The surface covered by this nanobody combines a stretch of β-strand with the side of a neighboring helix, and much of it is nonpolar. It belongs to a HicB-like antitoxin domain protein from Secundilactobacillus. Nothing here has been tested at the bench: all structures and effects on binding are model predictions.

Target sequence: MAQRLVYPAIFDPTVMINRVQITVPDVPGVKVMGTTNEQAAQKAAEAVGKELVKSNDELPVPSTPGELKTKPGQTVSFIVLDLDEYRK

Starting nanobody, numbered sequentially along the chain: QVQLVESGGGSVQAGGSLRLSCAASGKPLSKYVVGWFRQAPGKEREGVAALLPSIGITYYADSVKGRFTVSLDNAKNTVYLQMNSLKPEDTALYYCAASKNTVFIGLIPEAYDYWGQGTQVTVSA

The predicted pose of the binder on its target:
Amino acid sequence: MAQRLVYPAIFDPTVMINRVQITVPDVPGVKVMGTTNEQAAQKAAEAVGKELVKSNDELPVPSTPGELKTKPGQTVSFIVLDLDEYRK
Amino acid sequence: QVQLVESGGGSVQAGGSLRLSCAASGKPLSKYVVGWFRQAPGKEREGVAALLPSIGITYYADSVKGRFTVSLDNAKNTVYLQMNSLKPEDTALYYCAASKNTVFIGLIPEAYDYWGQGTQVTVSA
Repeated sequence: MAQRLVYPAIFDPTVMINRVQITVPDVPGVKVMGTTNEQAAQKAAEAVGKELVKSNDELPVPSTPGELKTKPGQTVSFIVLDLDEYRK
Repeated sequence: QVQLVESGGGSVQAGGSLRLSCAASGKPLSKYVVGWFRQAPGKEREGVAALLPSIGITYYADSVKGRFTVSLDNAKNTVYLQMNSLKPEDTALYYCAASKNTVFIGLIPEAYDYWGQGTQVTVSA
């Protein structure tokens, strides 16, 4: 069974025109930029996966979306990843 | 291609319940992110709930948390929105939507590729 993980992420289209910035508060250091929500989300999943496979410890516990603080124009969605895709 | 048809809308008094259905043909909804959206007269379309059935993850707007529940019946290829404790402000045209992109689950209308025609829900005081 694939190890599917979800983490809430902040989508910010206000940083740069025609771009979406994504941060993942539960996985510090993940900040990515994409040209669409889909591209940015894929980059975020890759960054989260690469970061999480470095540790043998327990994975970060995902926050609930309501716990994330957002500014006007930002939205929250879950990022979905398969952690096994980053293990080699 | 997936085709989506909503049903189950109607009129109900405040405090009542309704169950909306979104029947799909063409492709199994278990492989999509499925969302419910609504639009009241004079307002922008807003997200209500989303479901990724393959991993059982749901996401609800704060305004409906604890009152609405989204689920999938795989055998009927149908997603349901159970709406309890209805309020007049829930009055809207409700849309079912689906997205092939399963990398994120949220209430961003632009992320959804397929849309139903909508079903009207009217909640009287």

At the outset, Ile55, Ile57 and Tyr59 of the binder's CDR2 lie against the target's Arg4, Val6, Pro65, Val76, Phe78 and Val80. CDR3 makes backbone hydrogen bonds to Phe78 and Val80, while its side chains reach the target's Phe11 and the helix bearing Asn37, Glu38, Ala41 and Gln42. This design is the first running best.

The first candidate changes alanine 111 to valine, at a CDR3 position with no lasting target contact. The substitution is strongly disfavored by the calculation, and the model cannot place the binder reliably. The contacts do not explain why.

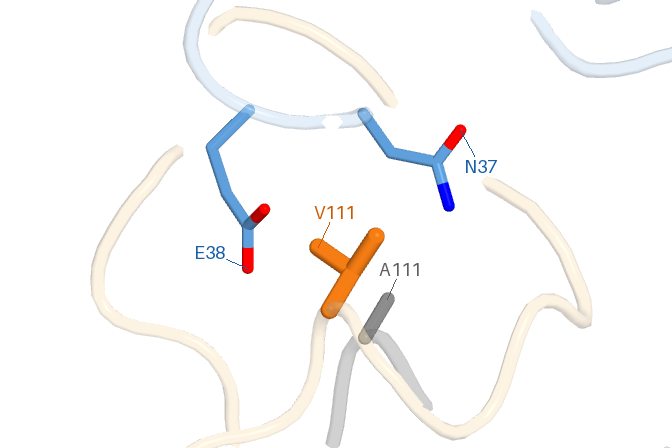
Alanine 111 to valine near Asn37 and Glu38, with the old side chain gray, the new one orange and target residues blue. These views use one predicted model apiece and draw its polar contacts as dashes; the text counts only contacts that most of the models share.

Next, CDR3 asparagine 101, which touches and hydrogen bonds to the target's Glu38, goes to lysine. Predicted binding is essentially unchanged. Lysine still rests against Glu38 but lacks the hydrogen bond, which suggests that the bond contributes little or that the opposite charges compensate. Asn101 stays.

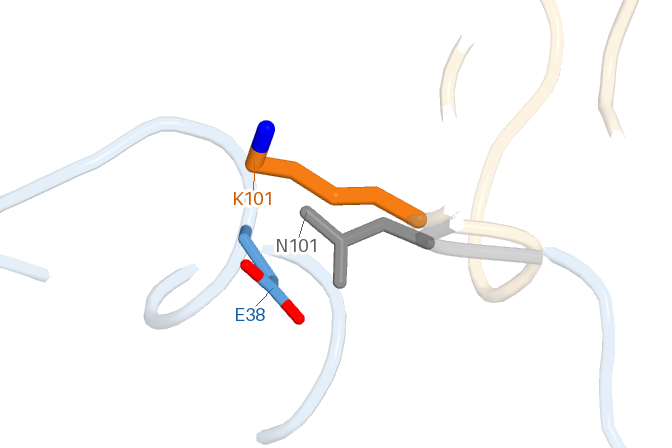
Asparagine 101 to lysine, beside the target's Glu38.

Isoleucine 105 to valine shortens a CDR3 side chain that lies on the target's Phe78 and Val80, while its backbone bonds to Phe78. The result is a predicted gain, and this candidate becomes the running best. Valine keeps the backbone bond but gives up both side-chain contacts. A smaller β-branched residue may let the loop settle more easily against the strand.

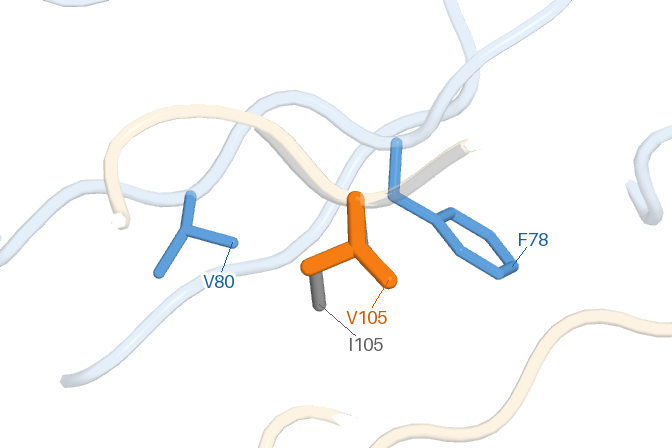
Isoleucine 105 to valine, with the target's Phe78 and Val80.

In the running best, the binder's Phe104 sits against the target's Phe11, Asn37 and Ala41. Changing phenylalanine 104 to arginine brings a large predicted loss, with no dependable model of the complex. The site, between helix and strand, is largely nonpolar and probably cannot repay the cost of stripping water from a charged group.

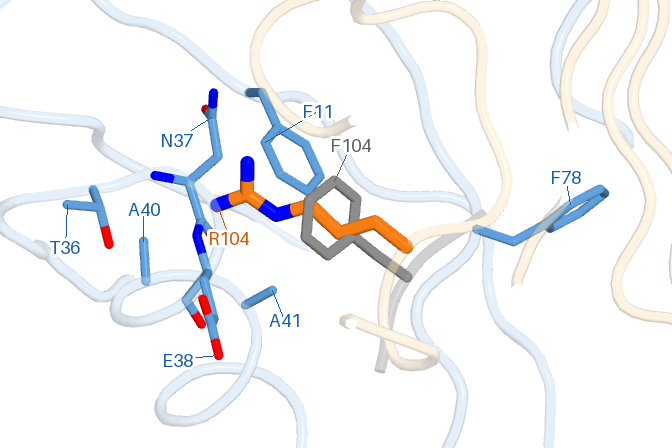
Phenylalanine 104 to arginine, overlaid on the earlier design's pose, with target residues including Phe11, Asn37 and Ala41.

Phenylalanine 104 to lysine replaces the same ring, which meets Phe11, Asn37 and Ala41, with a slimmer cation. This candidate is far less likely to bind, by the model, and its placement is also uncertain. The two results together implicate charge more than the shape of either side chain.

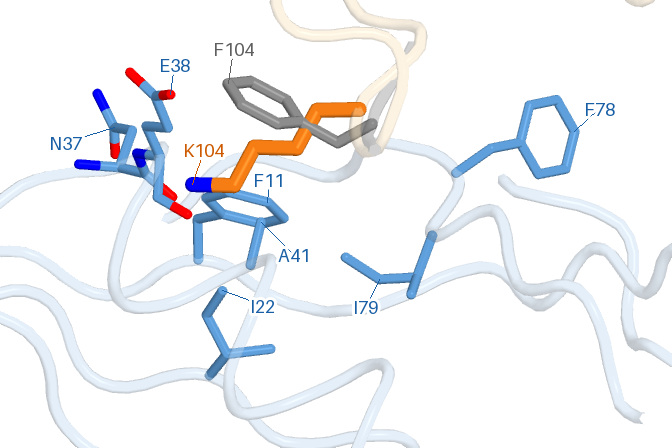
Phenylalanine 104 to lysine, superposed on the earlier pose amid target residues including Phe11, Ala41 and Ile79.

Leucine 107 to arginine alters a CDR3 residue that only grazes the target's Ser77. It is predicted to impair binding severely, and no convincing complex emerges. So faint a contact hardly accounts for this; leucine may instead help hold the loop in shape.

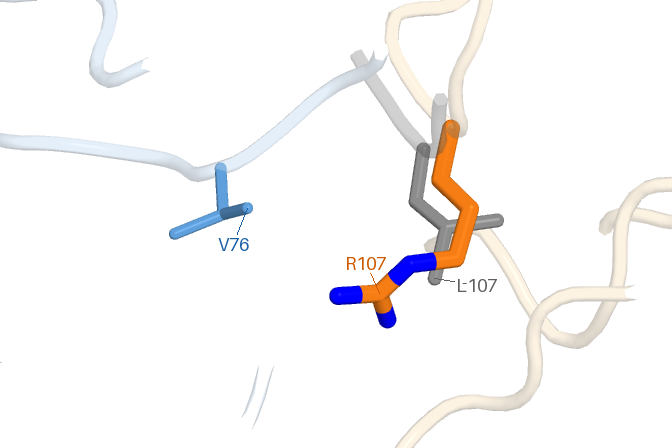
Leucine 107 to arginine, near the target's Val76.

In CDR2, isoleucine 57 rests on the target's Val6 and Phe78, and the next candidate changes it to serine. The calculation strongly disfavors the substitution and leaves the binding mode unresolved. A short, polar side chain presumably cannot cover these two hydrophobic residues.

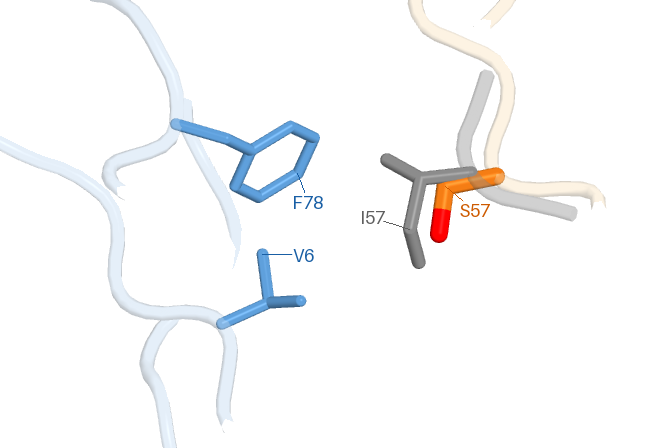
Isoleucine 57 to serine, set onto the earlier pose beside the target's Val6 and Phe78.

Phenylalanine 104 to leucine returns to the residue that meets the target's Phe11, Asn37 and Ala41. This is predicted to improve binding, and Leu104 joins Val105 in the running best. Leucine touches the same target residues. The site therefore seems to need hydrophobicity without requiring a ring, and a smaller, branched side chain may fit it better.

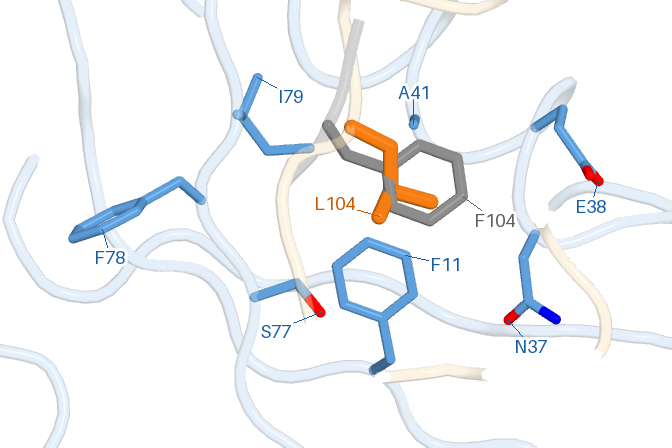
Phenylalanine 104 to leucine, among target residues including Phe11, Asn37, Ala41 and Ser77.

Isoleucine 57 to histidine puts a ring where the binder covers Val6 and Phe78. A large predicted loss follows. Histidine still touches both, and the binder's Leu52 gains contact with the target's Val80. Taken with serine, this suggests that filling the space is not enough and that the patch prefers a nonpolar partner.

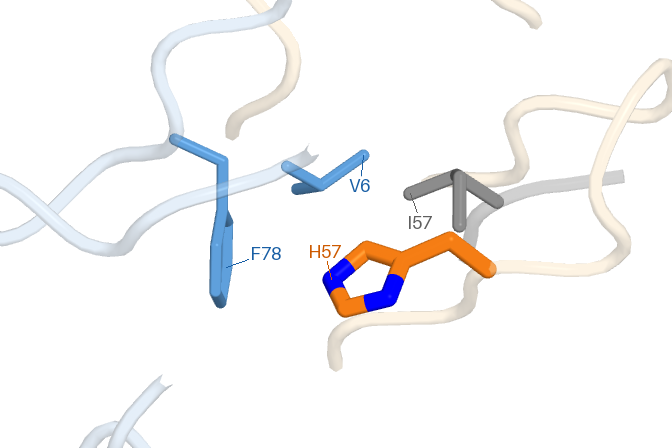
Isoleucine 57 to histidine, against the target's Val6 and Phe78.

Valine 105 to tyrosine enlarges the residue whose backbone bonds to the target's Phe78. By the model, the candidate is much less likely to bind, and it has no trustworthy docked position. Both isoleucine and tyrosine fare worse than the smaller valine, consistent with limited room beside the strand.

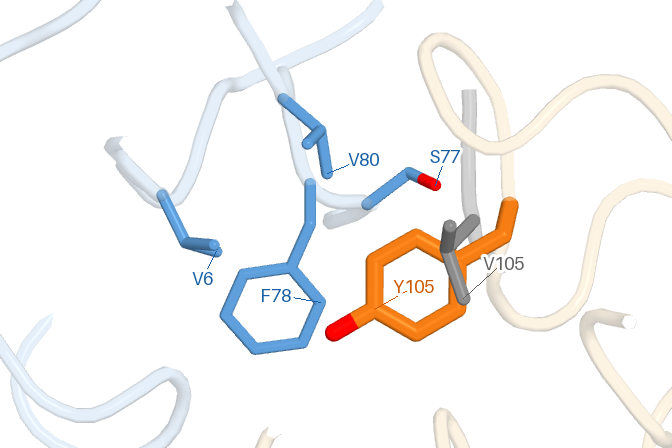
Valine 105 to tyrosine, with the target's Val6, Ser77, Phe78 and Val80.

Serine 54 to alanine removes a hydroxyl from a CDR2 residue that makes no persistent contact with the target. The calculation is indifferent, and Ser54 is retained. Alanine also stays clear of the target, which probably explains the tolerance. The binder's Leu52 again meets Val80, with no evident benefit.

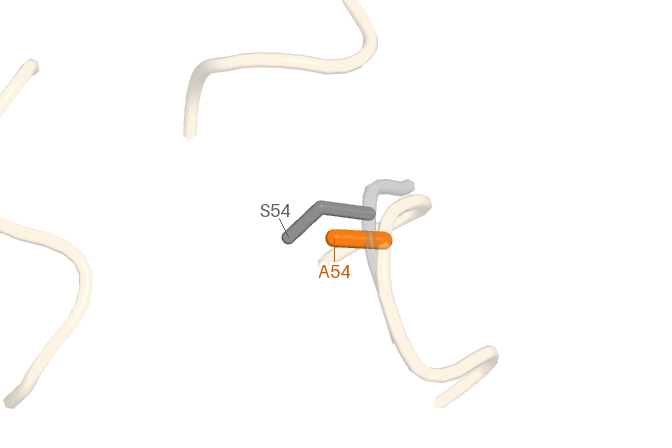
Serine 54 to alanine, with no target residue close enough to draw.

Glycine 106 to leucine adds a side chain where CDR3 just brushes the target's Ser77. The predicted loss is large, and the model finds no settled arrangement for the pair. Leucine may crowd the strand, or the loop may need backbone angles that only glycine readily adopts.

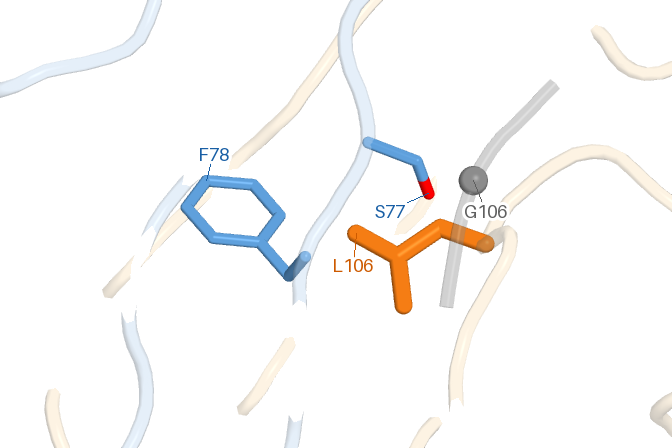
Glycine 106 to leucine, near the target's Ser77 and Phe78.

Leucine 107 to glutamate brings a negative charge to the other residue that skims Ser77. It is heavily disfavored by the calculation. Yet Glu107 hydrogen bonds to the backbone of the target's Val76, its own backbone bonds to Ser77, and Leu52 touches Val80. Added bonds evidently need not help. Since both charges fare badly here, the cost may lie in desolvation or in losing leucine's support of the loop.

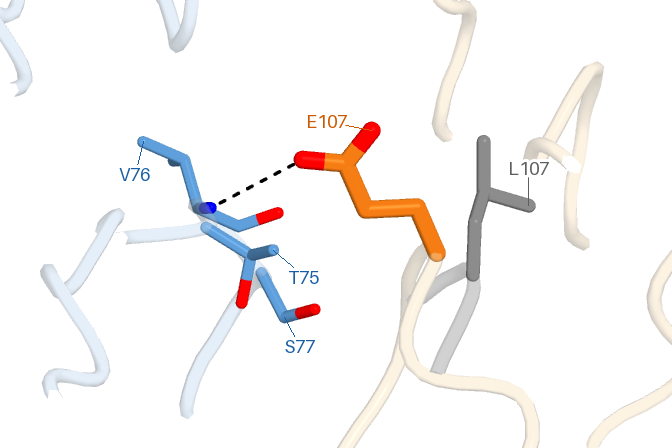
Leucine 107 to glutamate, alongside the target's Thr75, Val76 and Ser77.

Valine 103 to alanine trims a CDR3 residue that leans on the target's Ala41 and Gln42 and shares a backbone hydrogen bond with Val80. This is predicted to impair binding, though less than the glutamate does. The backbone bond survives and Leu52 meets Val80, but this residue's helix contacts vanish. Valine's methyl groups probably tie the strand pairing to the helix.

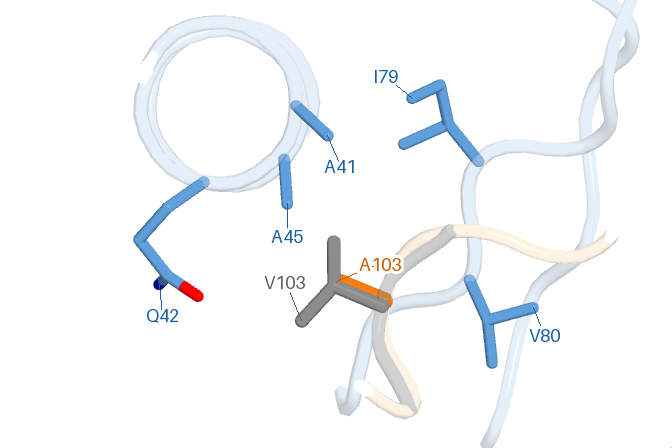
Valine 103 to alanine, with target residues including Ala41, Gln42 and Val80.

Leucine 52 to tryptophan enlarges a CDR2 residue that, in the running best, only just reaches the target's Val80. The candidate is far less likely to bind, by the model, and yields no reliable complex. The rigid indole may be too bulky for the space between the binder's loops and the target's strand.

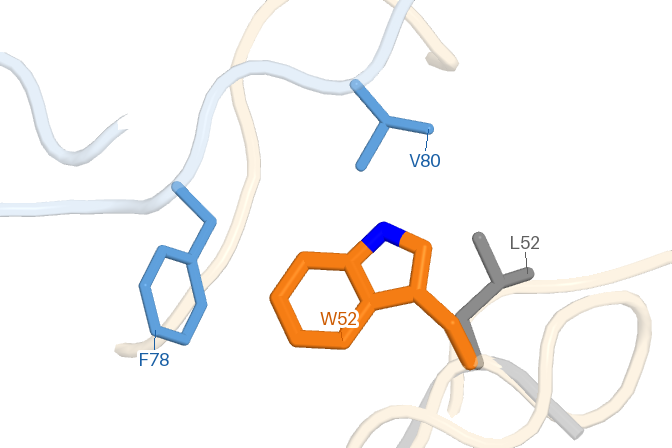
Leucine 52 to tryptophan, overlaid on the earlier pose near the target's Phe78 and Val80.

Alanine 111 to valine is now made in a binder carrying Leu104 and Val105, where the alanine lightly touches the target's Glu38. The substitution is favored by the calculation and enters the running best. Val111 packs against Glu38, and Leu52 against Val80, while Val103 loses contact with Gln42. The opposite outcome in the starting design suggests that the substitutions at 104 and 105 position the loop so that valine's bulk becomes useful, though their separate roles in this are unknown.

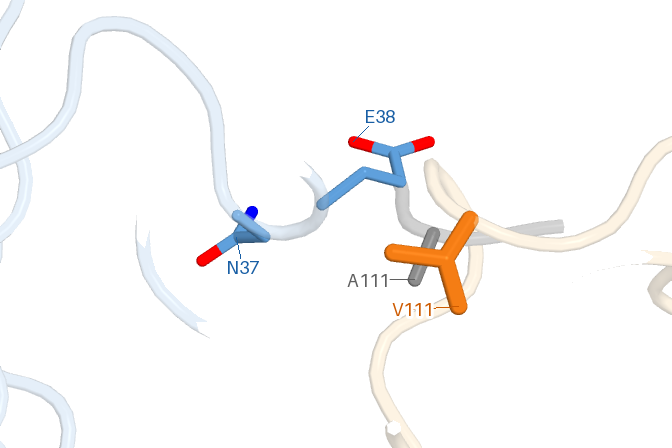
Alanine 111 to valine, beside the target's Asn37 and Glu38.

The best design overall carries Leu104, Val105 and Val111. The calculation strongly favors it over the start and models its interface with confidence.

Final nanobody: QVQLVESGGGSVQAGGSLRLSCAASGKPLSKYVVGWFRQAPGKEREGVAALLPSIGITYYADSVKGRFTVSLDNAKNTVYLQMNSLKPEDTALYYCAASKNTVLVGLIPEVYDYWGQGTQVTVSA

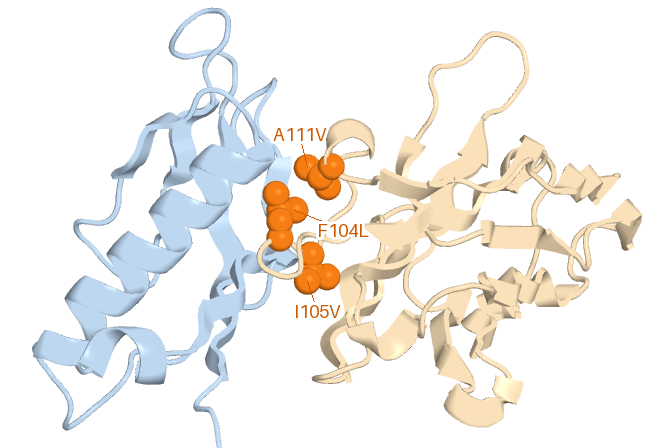
The final complex, with the target pale blue, the binder pale orange and the side chains that differ from the start as orange spheres.

Against this target, the predictions favor a binder that pairs its backbone with the strand at Phe78 and Val80 and surrounds that pairing with nonpolar side chains of moderate size. In CDR3, that means valine at 103 against the target's Ala41, leucine at 104 between Phe11 and the helix, and a compact valine at 105. Valine at 111, against Glu38, is favored only in the design that already has Leu104 and Val105. In CDR2, Ile57 covers the target's Val6 and Phe78, with Leu52 beside Val80. The binder's Ile55, Tyr59 and Ile108 complete the interface but remain untested, while positions 54 and 101 each tolerate the one alternative tried. The calculation disfavors charge at 104 or 107, polar residues at 57, trimming at 103, and added bulk at 52, 105 or 106.